Nanobody variants against a bacterial carrier domain-containing protein

The target is a bacterial carrier domain-containing protein: MDTQTILDQLSLIFQEILKRDNIALTSETTAQDVEGWNSLTNMLLISRIEKEFNVHFTFRDIVRFKNVGDICSAILTKTK

The starting nanobody, numbered sequentially along its chain: QVQLVESGGGVVQPGRSLRLSCAASGFTPSITSMGWYRQAPGKQRELVARINLRSGITNYADSVKGRFTISRDNSKNTMYLQMNSLKPEDTAVYYCAAREKLSPSLGFYHWGQGTQVTVSS

Predicted structure:
């Protein structure tokens, strides 16, 4: 599974959770770029991502995520 | 304006084939990829196949690999999904999508209206 495929799947999750139909994420996307992505919705996003990719993010993982690229990297690491 | 119109859906028996078409118009150079997505009742929309418009590189969901083929006819500005060996679990509304890069940090999907594919025994 490559990074672009993960971005497409993450984009669908963000659209579902944040109620936005069209968001297409890049590796450089941050919470500041996305209306509605805040500390509360981040918890929902993380939970949904864990379910989708069958991975677990530790609290340390979560606080270290600066952008969507960091999430993609974590998924790639945890699915190998 | 980007417009995407799907066609070719229908009801078929398991093991049969269908070919979906997506007529596209209004593309700009910022459109970077196209793809097919599907959504079954009670489930989330999922990626089926994607093609990068610059490189031609394709990607497929594991569940369709070896059975489905995405292709594009640049002269007609049309994308296709050839679906062989169809299974009941392929039943869904199929959407054509185009991904547009708006900035280094964000882009948008353009969605078609969808076409129903039903595979029933």
């Amino acid at each position: 599974m490559d990074t672009q495929t993960i971005l497409d799947q993450l984009s669908l999750i963000f659209q579902e959770i944040l109620k936005r139909d069209n968001i297409a994420l890049t590796s450089e996307t941050t919470a500041q770029d996305v209306e509605g992505w805040n500390s509360l919705t981040n918890m929902l996003l993380i939970s949904r991502i864990e379910k989708e990719f069958n991975v677990h993010f530790t609290f340390r993982d979560i606080v270290r995520f600066k952008n969507v690229g960091d999430i993609c990297s974590a998924i790639l690491t945890k699915t190998k | 304006q980007v417009q995407l119109v799907e066609s070719g859906g229908g009801v078929v028996q398991p093991g049969r084939s269908l070919r979906l078409s997506c007529a596209a118009s209004g593309f700009t150079p910022s459109i970077t990829s196209m793809g097919w997505y599907r959504q079954a009742p009670g489930k989330q929309r999922e990626l089926v196949a994607r093609i990068n418009l610059r490189s031609g590189i394709t990607n497929y969901a594991d569940s369709v690999k070896g059975r489905f083929t995405i292709s594009r006819d640049n002269s007609k500005n049309t994308m296709y999904l050839q679906m062989n060996s169809l299974k009941p679990e392929d039943t869904a509304v199929y959407y054509c999508a185009a991904r547009e890069k708006l900035s280094p940090s964000l882009g948008f999907y353009h969605w078609g209206q969808g076409t129903q594919v039903t595979v029933s025994s």

None of these binders has been made or tested, so every structure and binding effect is a prediction.

What does F108R+Y109F do in the binder's CDR3 loop? Phe108 rests on target Asn22, while Tyr109 hydrogen-bonds to target Asp8, touches Ser11, Asn22, Ile23 and Ala24, and pairs backbones with Asn22.

Prediction: The mutant is strongly advantageous and becomes the current lead. Arg108 still touches target Asn22, and Phe109 keeps the backbone pairing and most of the packing, without the Asp8 bond. Shedding a partly buried hydroxyl may help, but the swaps cannot be credited separately.

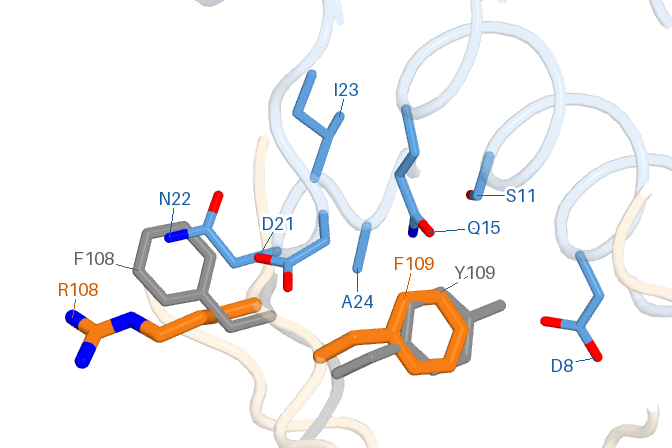
F108R+Y109F near target Asp8, Ser11 and Asn22, with old side chains gray, new ones orange and target residues blue. Throughout, dashed lines are the polar contacts of just the one model drawn; the description keeps to bonds found in a majority of the models.

How does G107W fare, given that binder Gly107 shares a backbone hydrogen bond with target Ala24?

Prediction: It greatly destabilizes the complex, and no reliable binding pose emerges. The close approach of the backbones probably leaves too little room for tryptophan.

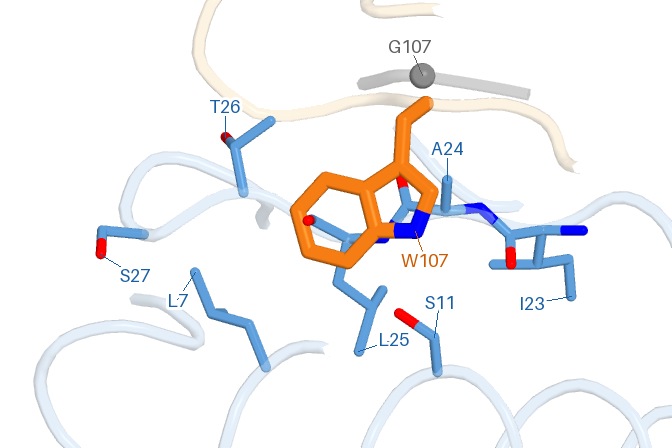
G107W overlaid on the lead's pose, near target Ala24, Leu25 and Thr26.

What about G107Y+R108Y, which changes both that glycine and the binder arginine lying against target Asn22?

Prediction: The pair is severely damaging. The binder cannot be placed with confidence, plausibly because of the ring at 107, although Tyr108 may contribute.

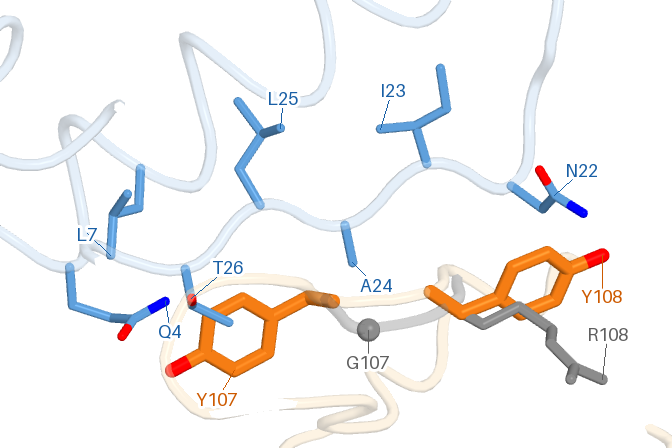
G107Y+R108Y overlaid on the lead's pose, near target Asn22, Ala24 and Thr26.

What happens when G107M puts a flexible side chain at the backbone link to target Ala24?

Prediction: The complex is strongly destabilized. Met107 keeps the link and touches target Ala24 and Thr26, but binder Arg50 loses its bond to target Thr5 and its packing against Asp8, and binder Arg99 leaves target Ala24. Making room for methionine seems to disturb the wider interface.

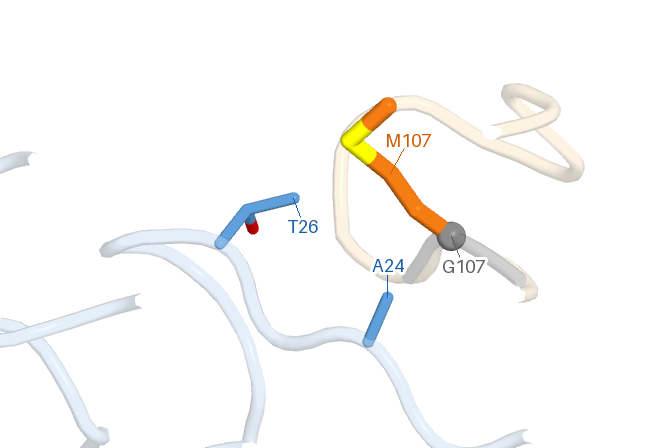
G107M beside target Ala24 and Thr26.

What does F109I do, replacing the ring that lies across target Ser11, Asn22 and Ala24?

Prediction: This swap is highly damaging and leaves no trustworthy pose. Isoleucine branches next to the backbone and may fit poorly where a flat ring sat.

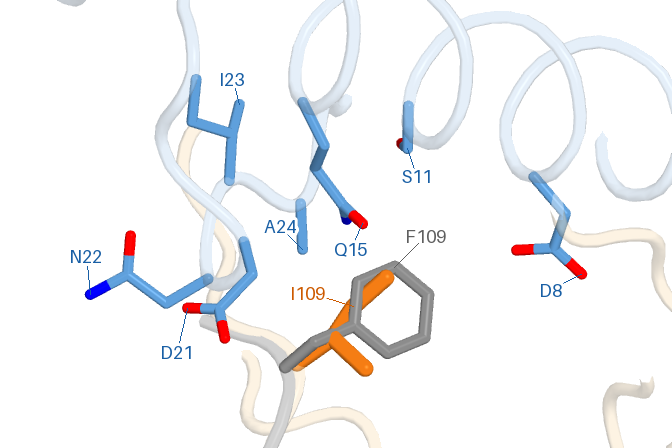
F109I overlaid on the lead's pose, near target Ser11, Asn22 and Ala24.

How does R99Q affect CDR3? In the current lead, Arg99 forms a salt bridge with target Asp8, touches Ala24 and hydrogen-bonds to the Leu25 backbone.

Prediction: It stabilizes the complex and is carried forward. Gln99 only hydrogen-bonds to target Asp8. Binder Gln44 trades its bond to target Arg48 for contact with Glu16, and binder Arg50 loses its bond to target Thr5. These contacts do not explain the gain, though a shorter, neutral residue may be easier to accommodate.

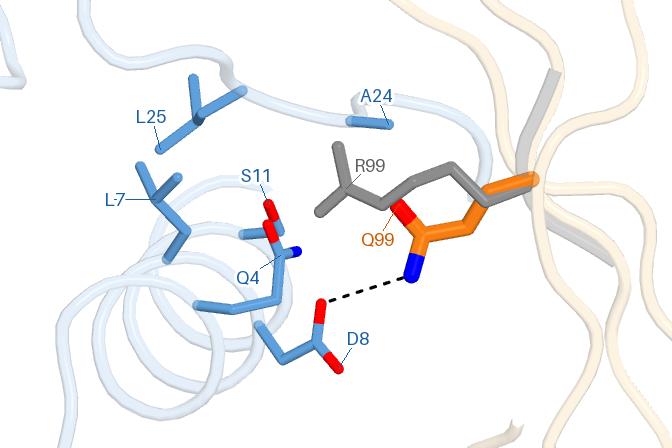
R99Q near target Asp8, Ala24 and Leu25.

What follows from R50L in CDR2, where Arg50 leans on target Gln4 and Asp8 and forms a salt bridge with the latter?

Prediction: The swap is damaging. The binder adopts a different pose, with Leu50 against target Leu40, Met43 and Leu44. The lost charge pair probably helps set the original orientation.

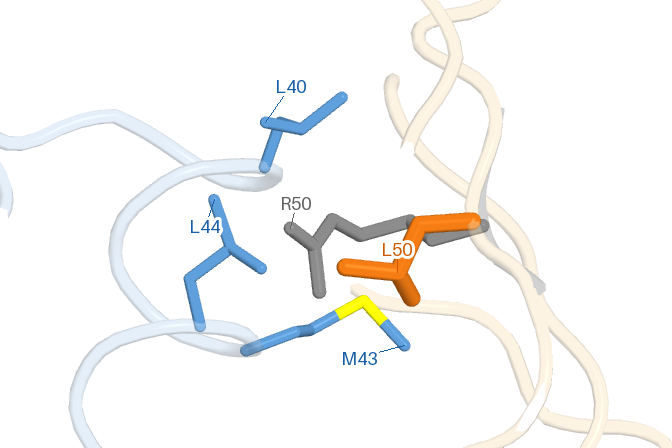
R50L near target Leu40, Met43 and Leu44, with the earlier binder overlaid on the new pose.

How does F109L compare, with Phe109 now covering target Ser11, Asn22, Ile23 and Ala24?

Prediction: Leucine destabilizes the complex. It holds only target Asn22, and although binder Gln99 gains target Ala24, it loses Asp8, while binder Trp111 leaves target Leu12. Hydrophobicity alone appears insufficient here.

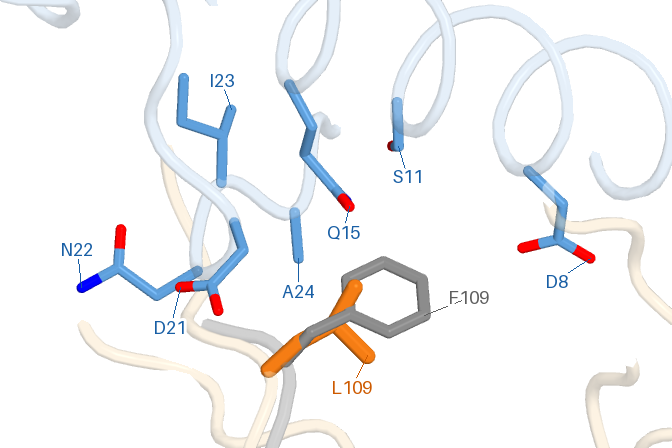
F109L near target Ser11, Asn22, Ile23 and Ala24.

What comes of G107M+R108H, at the binder residues facing target Ala24 and Asn22, respectively?

Prediction: The mutant is very damaging. His108 retains target Asn22 and Met107 adds packing against Ala24 and Thr26, while binder Gln44 loses target Glu16. Given its effect alone, G107M is the likely cause.

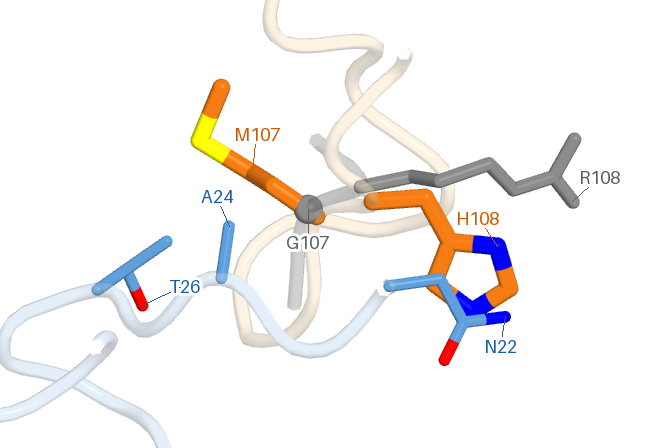
G107M+R108H beside target Asn22, Ala24 and Thr26.

And P104Y+F109M? Binder Pro104 hydrogen-bonds through its backbone to target Thr26, and binder Phe109 spans target Ser11 and Asn22 through Ala24.

Prediction: The pair is tolerated, with no clear change, so the current lead stays. Tyr104 keeps the bond and reaches target Glu28, while Met109 holds only Asn22. Binder Gln44 and Arg108 lose their packing. The Glu28 contact may offset these losses, or flexible methionine may simply fit acceptably.

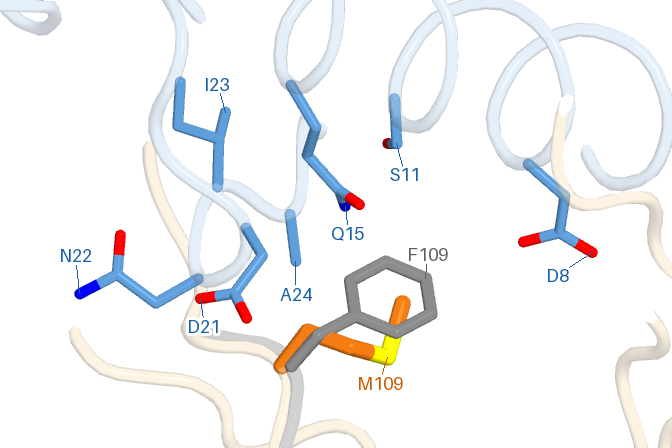
F109M near target Ser11, Asn22 and Ala24.

What does G107Y do by itself, at the glycine paired with target Ala24?

Prediction: It sharply destabilizes the complex, giving no dependable pose. Tyrosine is harmful here even with binder Arg108 intact, suggesting that the loop needs glycine's small size or backbone freedom.

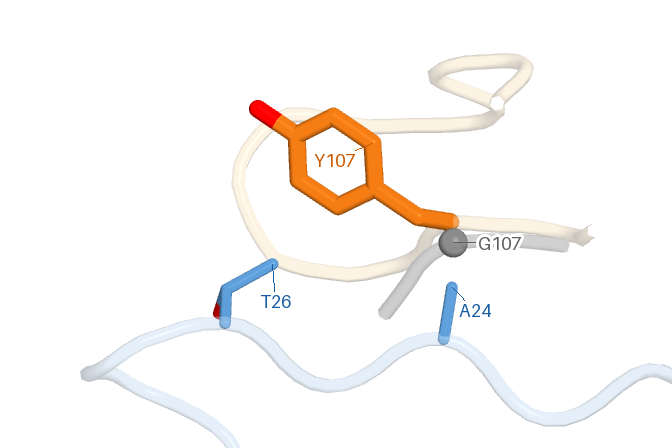
G107Y overlaid on the lead's pose, beside target Ala24 and Thr26.

How does R108H+F109Y fare, changing both binder residues that lie against target Asn22?

Prediction: The combination is strongly damaging. Yet hydrogen bonds appear from binder His108, Tyr109 and Gln44 to target Asn22, Asp8 and Arg48, respectively. The contacts do not account for the result; perhaps the bonds fail to repay the cost of stripping water from polar groups.

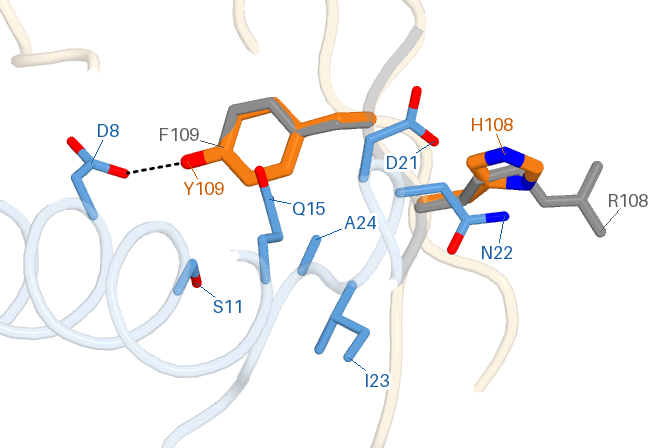
R108H+F109Y near target Asp8, Ser11 and Asn22.

What about S103T+F109Y? Binder Ser103 has no lasting target contact, whereas Phe109 sits on the target patch around Ser11 and Asn22.

Prediction: The complex is greatly destabilized. Thr103 makes no steady contact either, and Tyr109 bonds to target Asp8, while binder Gln44 and Trp111 lose packing against target Glu16 and Asp21. Both mutants that restore tyrosine suffer, which implicates its hydroxyl without isolating it.

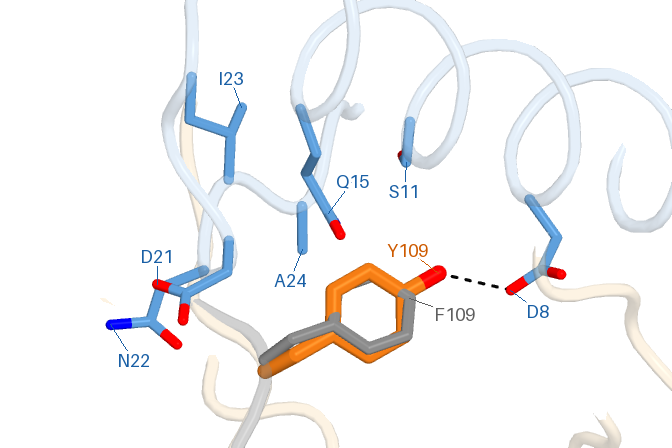
F109Y near target Asp8, Ser11 and Asn22.

What happens with Q99I+G107V, replacing the binder's hydrogen-bond partners of target Asp8 and Ala24?

Prediction: It is severely damaging, and the pose is uncertain. The other swaps at 107 make valine the main suspect.

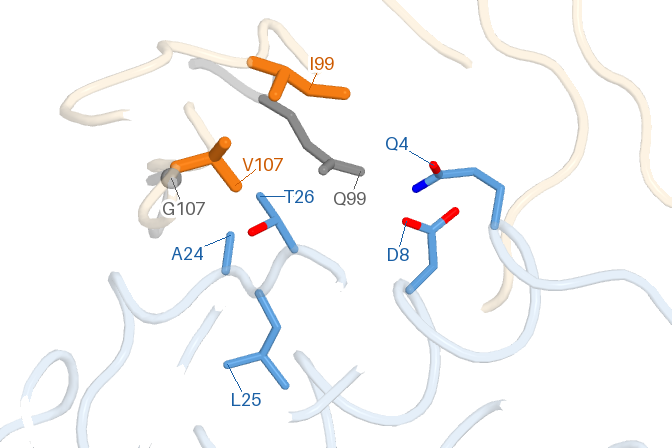
Q99I+G107V overlaid on the lead's pose, near target Asp8, Ala24 and Thr26.

What happens with Q99I+S105Y? Binder Gln99 bonds to target Asp8, and binder Ser105 touches target Glu28, hydrogen-bonds to Asp33 and bonds through its backbone to Thr29.

Prediction: This mutant is advantageous and becomes the current lead. Ile99 just grazes target Ala24. Tyr105 keeps the Thr29 bond and lies against Glu28 and Asp33, giving up the hydrogen bond to Asp33. Its broader surface may help, though either swap could supply the gain.

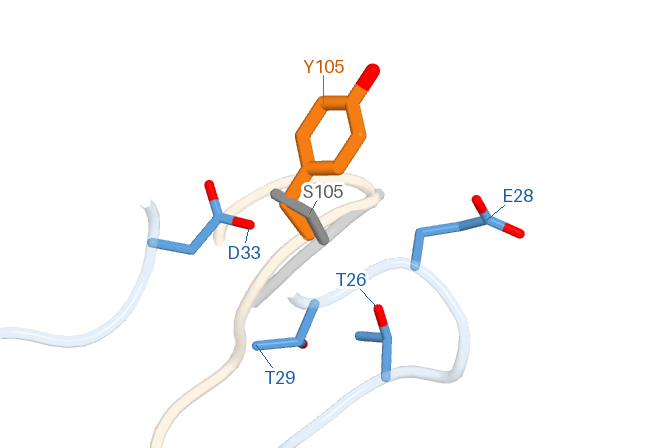
S105Y near target Thr26, Glu28, Thr29 and Asp33.

How does I99M+P104T compare, given Ile99's faint contact with target Ala24 and Pro104's backbone bond to target Thr26?

Prediction: Together they destabilize the complex. Met99 finds no steady partner, while Thr104 keeps the bond and adds target Glu28. Binder Gln44 switches from target Glu16 to Arg48, and binder Trp111 loses packing against target Asp21. Removing proline may loosen the loop, but other replacements can be tolerated, so the cause is unclear.

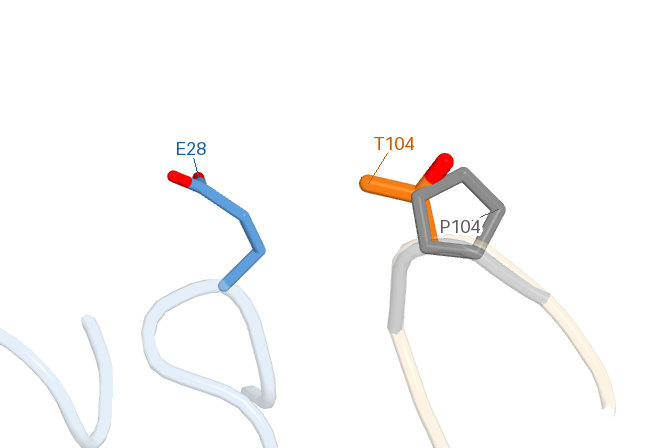
P104T beside target Glu28.

What does F109S do, putting a small polar group where the ring covers target Ser11 and Asn22 through Ala24?

Prediction: Serine is damaging. It retains target Asn22 and hydrogen-bonds to Gln15 and the Ile23 backbone, while binder Tyr37 and Gln44 lose target Asp8 and Glu16. The new bonds apparently cannot replace the ring's fit.

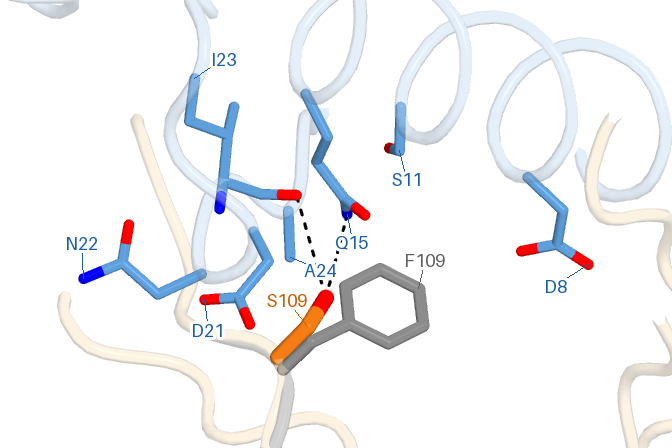
F109S near target Gln15, Asn22 and Ile23.

And P104V+Y105N, where binder Pro104 bonds to target Thr26 and binder Tyr105 meets target Glu28, Thr29 and Asp33?

Prediction: The swaps are tolerated, roughly matching the current lead without replacing it. Val104 keeps its backbone bond. Asn105 bonds through its backbone to target Thr26 and Thr29 and also hydrogen-bonds to Asp33. Reliance on backbone bonds may let this stretch accept varied side chains.

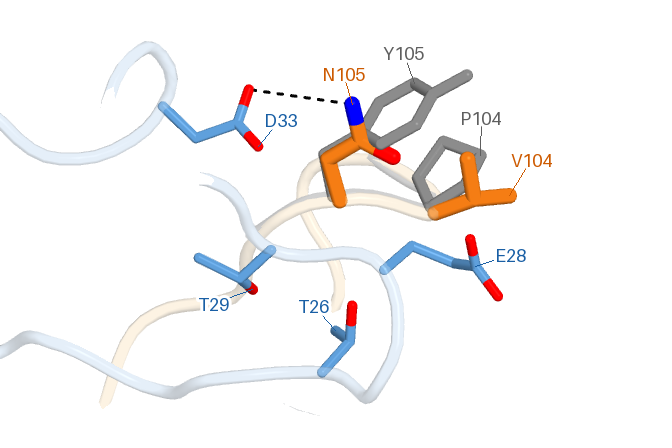
P104V+Y105N near target Thr26, Thr29 and Asp33.

How does F109L fare alongside Ile99 and Tyr105, with the binder's ring still on target Ser11 and Asn22 through Ala24?

Prediction: It again destabilizes the complex. Leu109 holds only target Asn22, binder Tyr37 loses its bond to target Asp8, and binder Gln44 shifts from target Glu16 to Arg48. Leucine seems a poorer fit in either background.

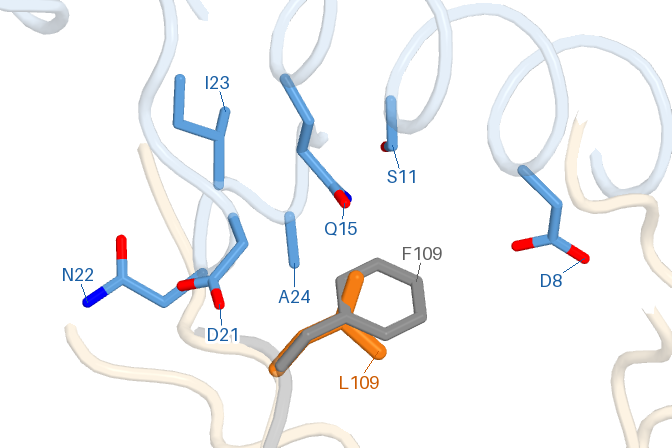
F109L near target Ser11, Asn22, Ile23 and Ala24.

The best design overall carries R99I+S105Y+F108R+Y109F, has a confidently modelled interface, and is predicted to be strongly advantageous over the start: QVQLVESGGGVVQPGRSLRLSCAASGFTPSITSMGWYRQAPGKQRELVARINLRSGITNYADSVKGRFTISRDNSKNTMYLQMNSLKPEDTAVYYCAAIEKLSPYLGRFHWGQGTQVTVSS

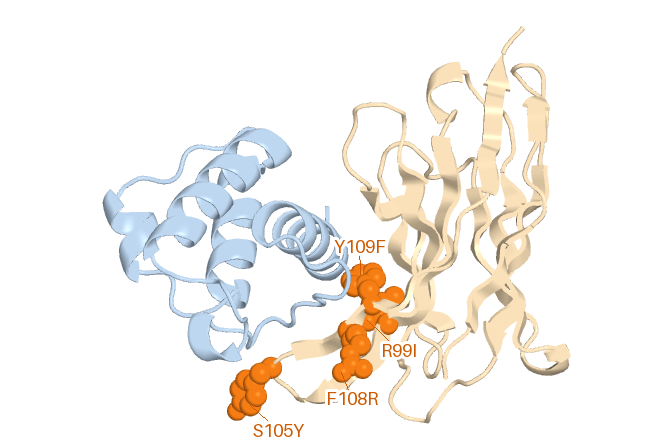
The final complex, with the target pale blue, the binder pale orange and side chains that differ from the start as orange spheres.

Against this target, the predictions favor a CDR3 that pairs backbones with target Asn22 and Ala24, using glycine at binder position 107 and phenylalanine at 109. They also favor binder Arg50, whose charge complements target Asp8. Binder Tyr37 and Trp111 cover target Leu12, though neither was varied.

Other binder positions allow more choice. Position 99 does better with glutamine than arginine, and better again with isoleucine when Tyr105 accompanies it. Positions 104 and 105 accept several combinations that keep their backbone bonds to target Thr26 and Thr29, while Arg108 was never assessed alone. The predictions argue against adding a side chain at 107, putting leucine at 50, or using isoleucine, leucine, serine and probably tyrosine at 109, even where the swap adds a hydrogen bond.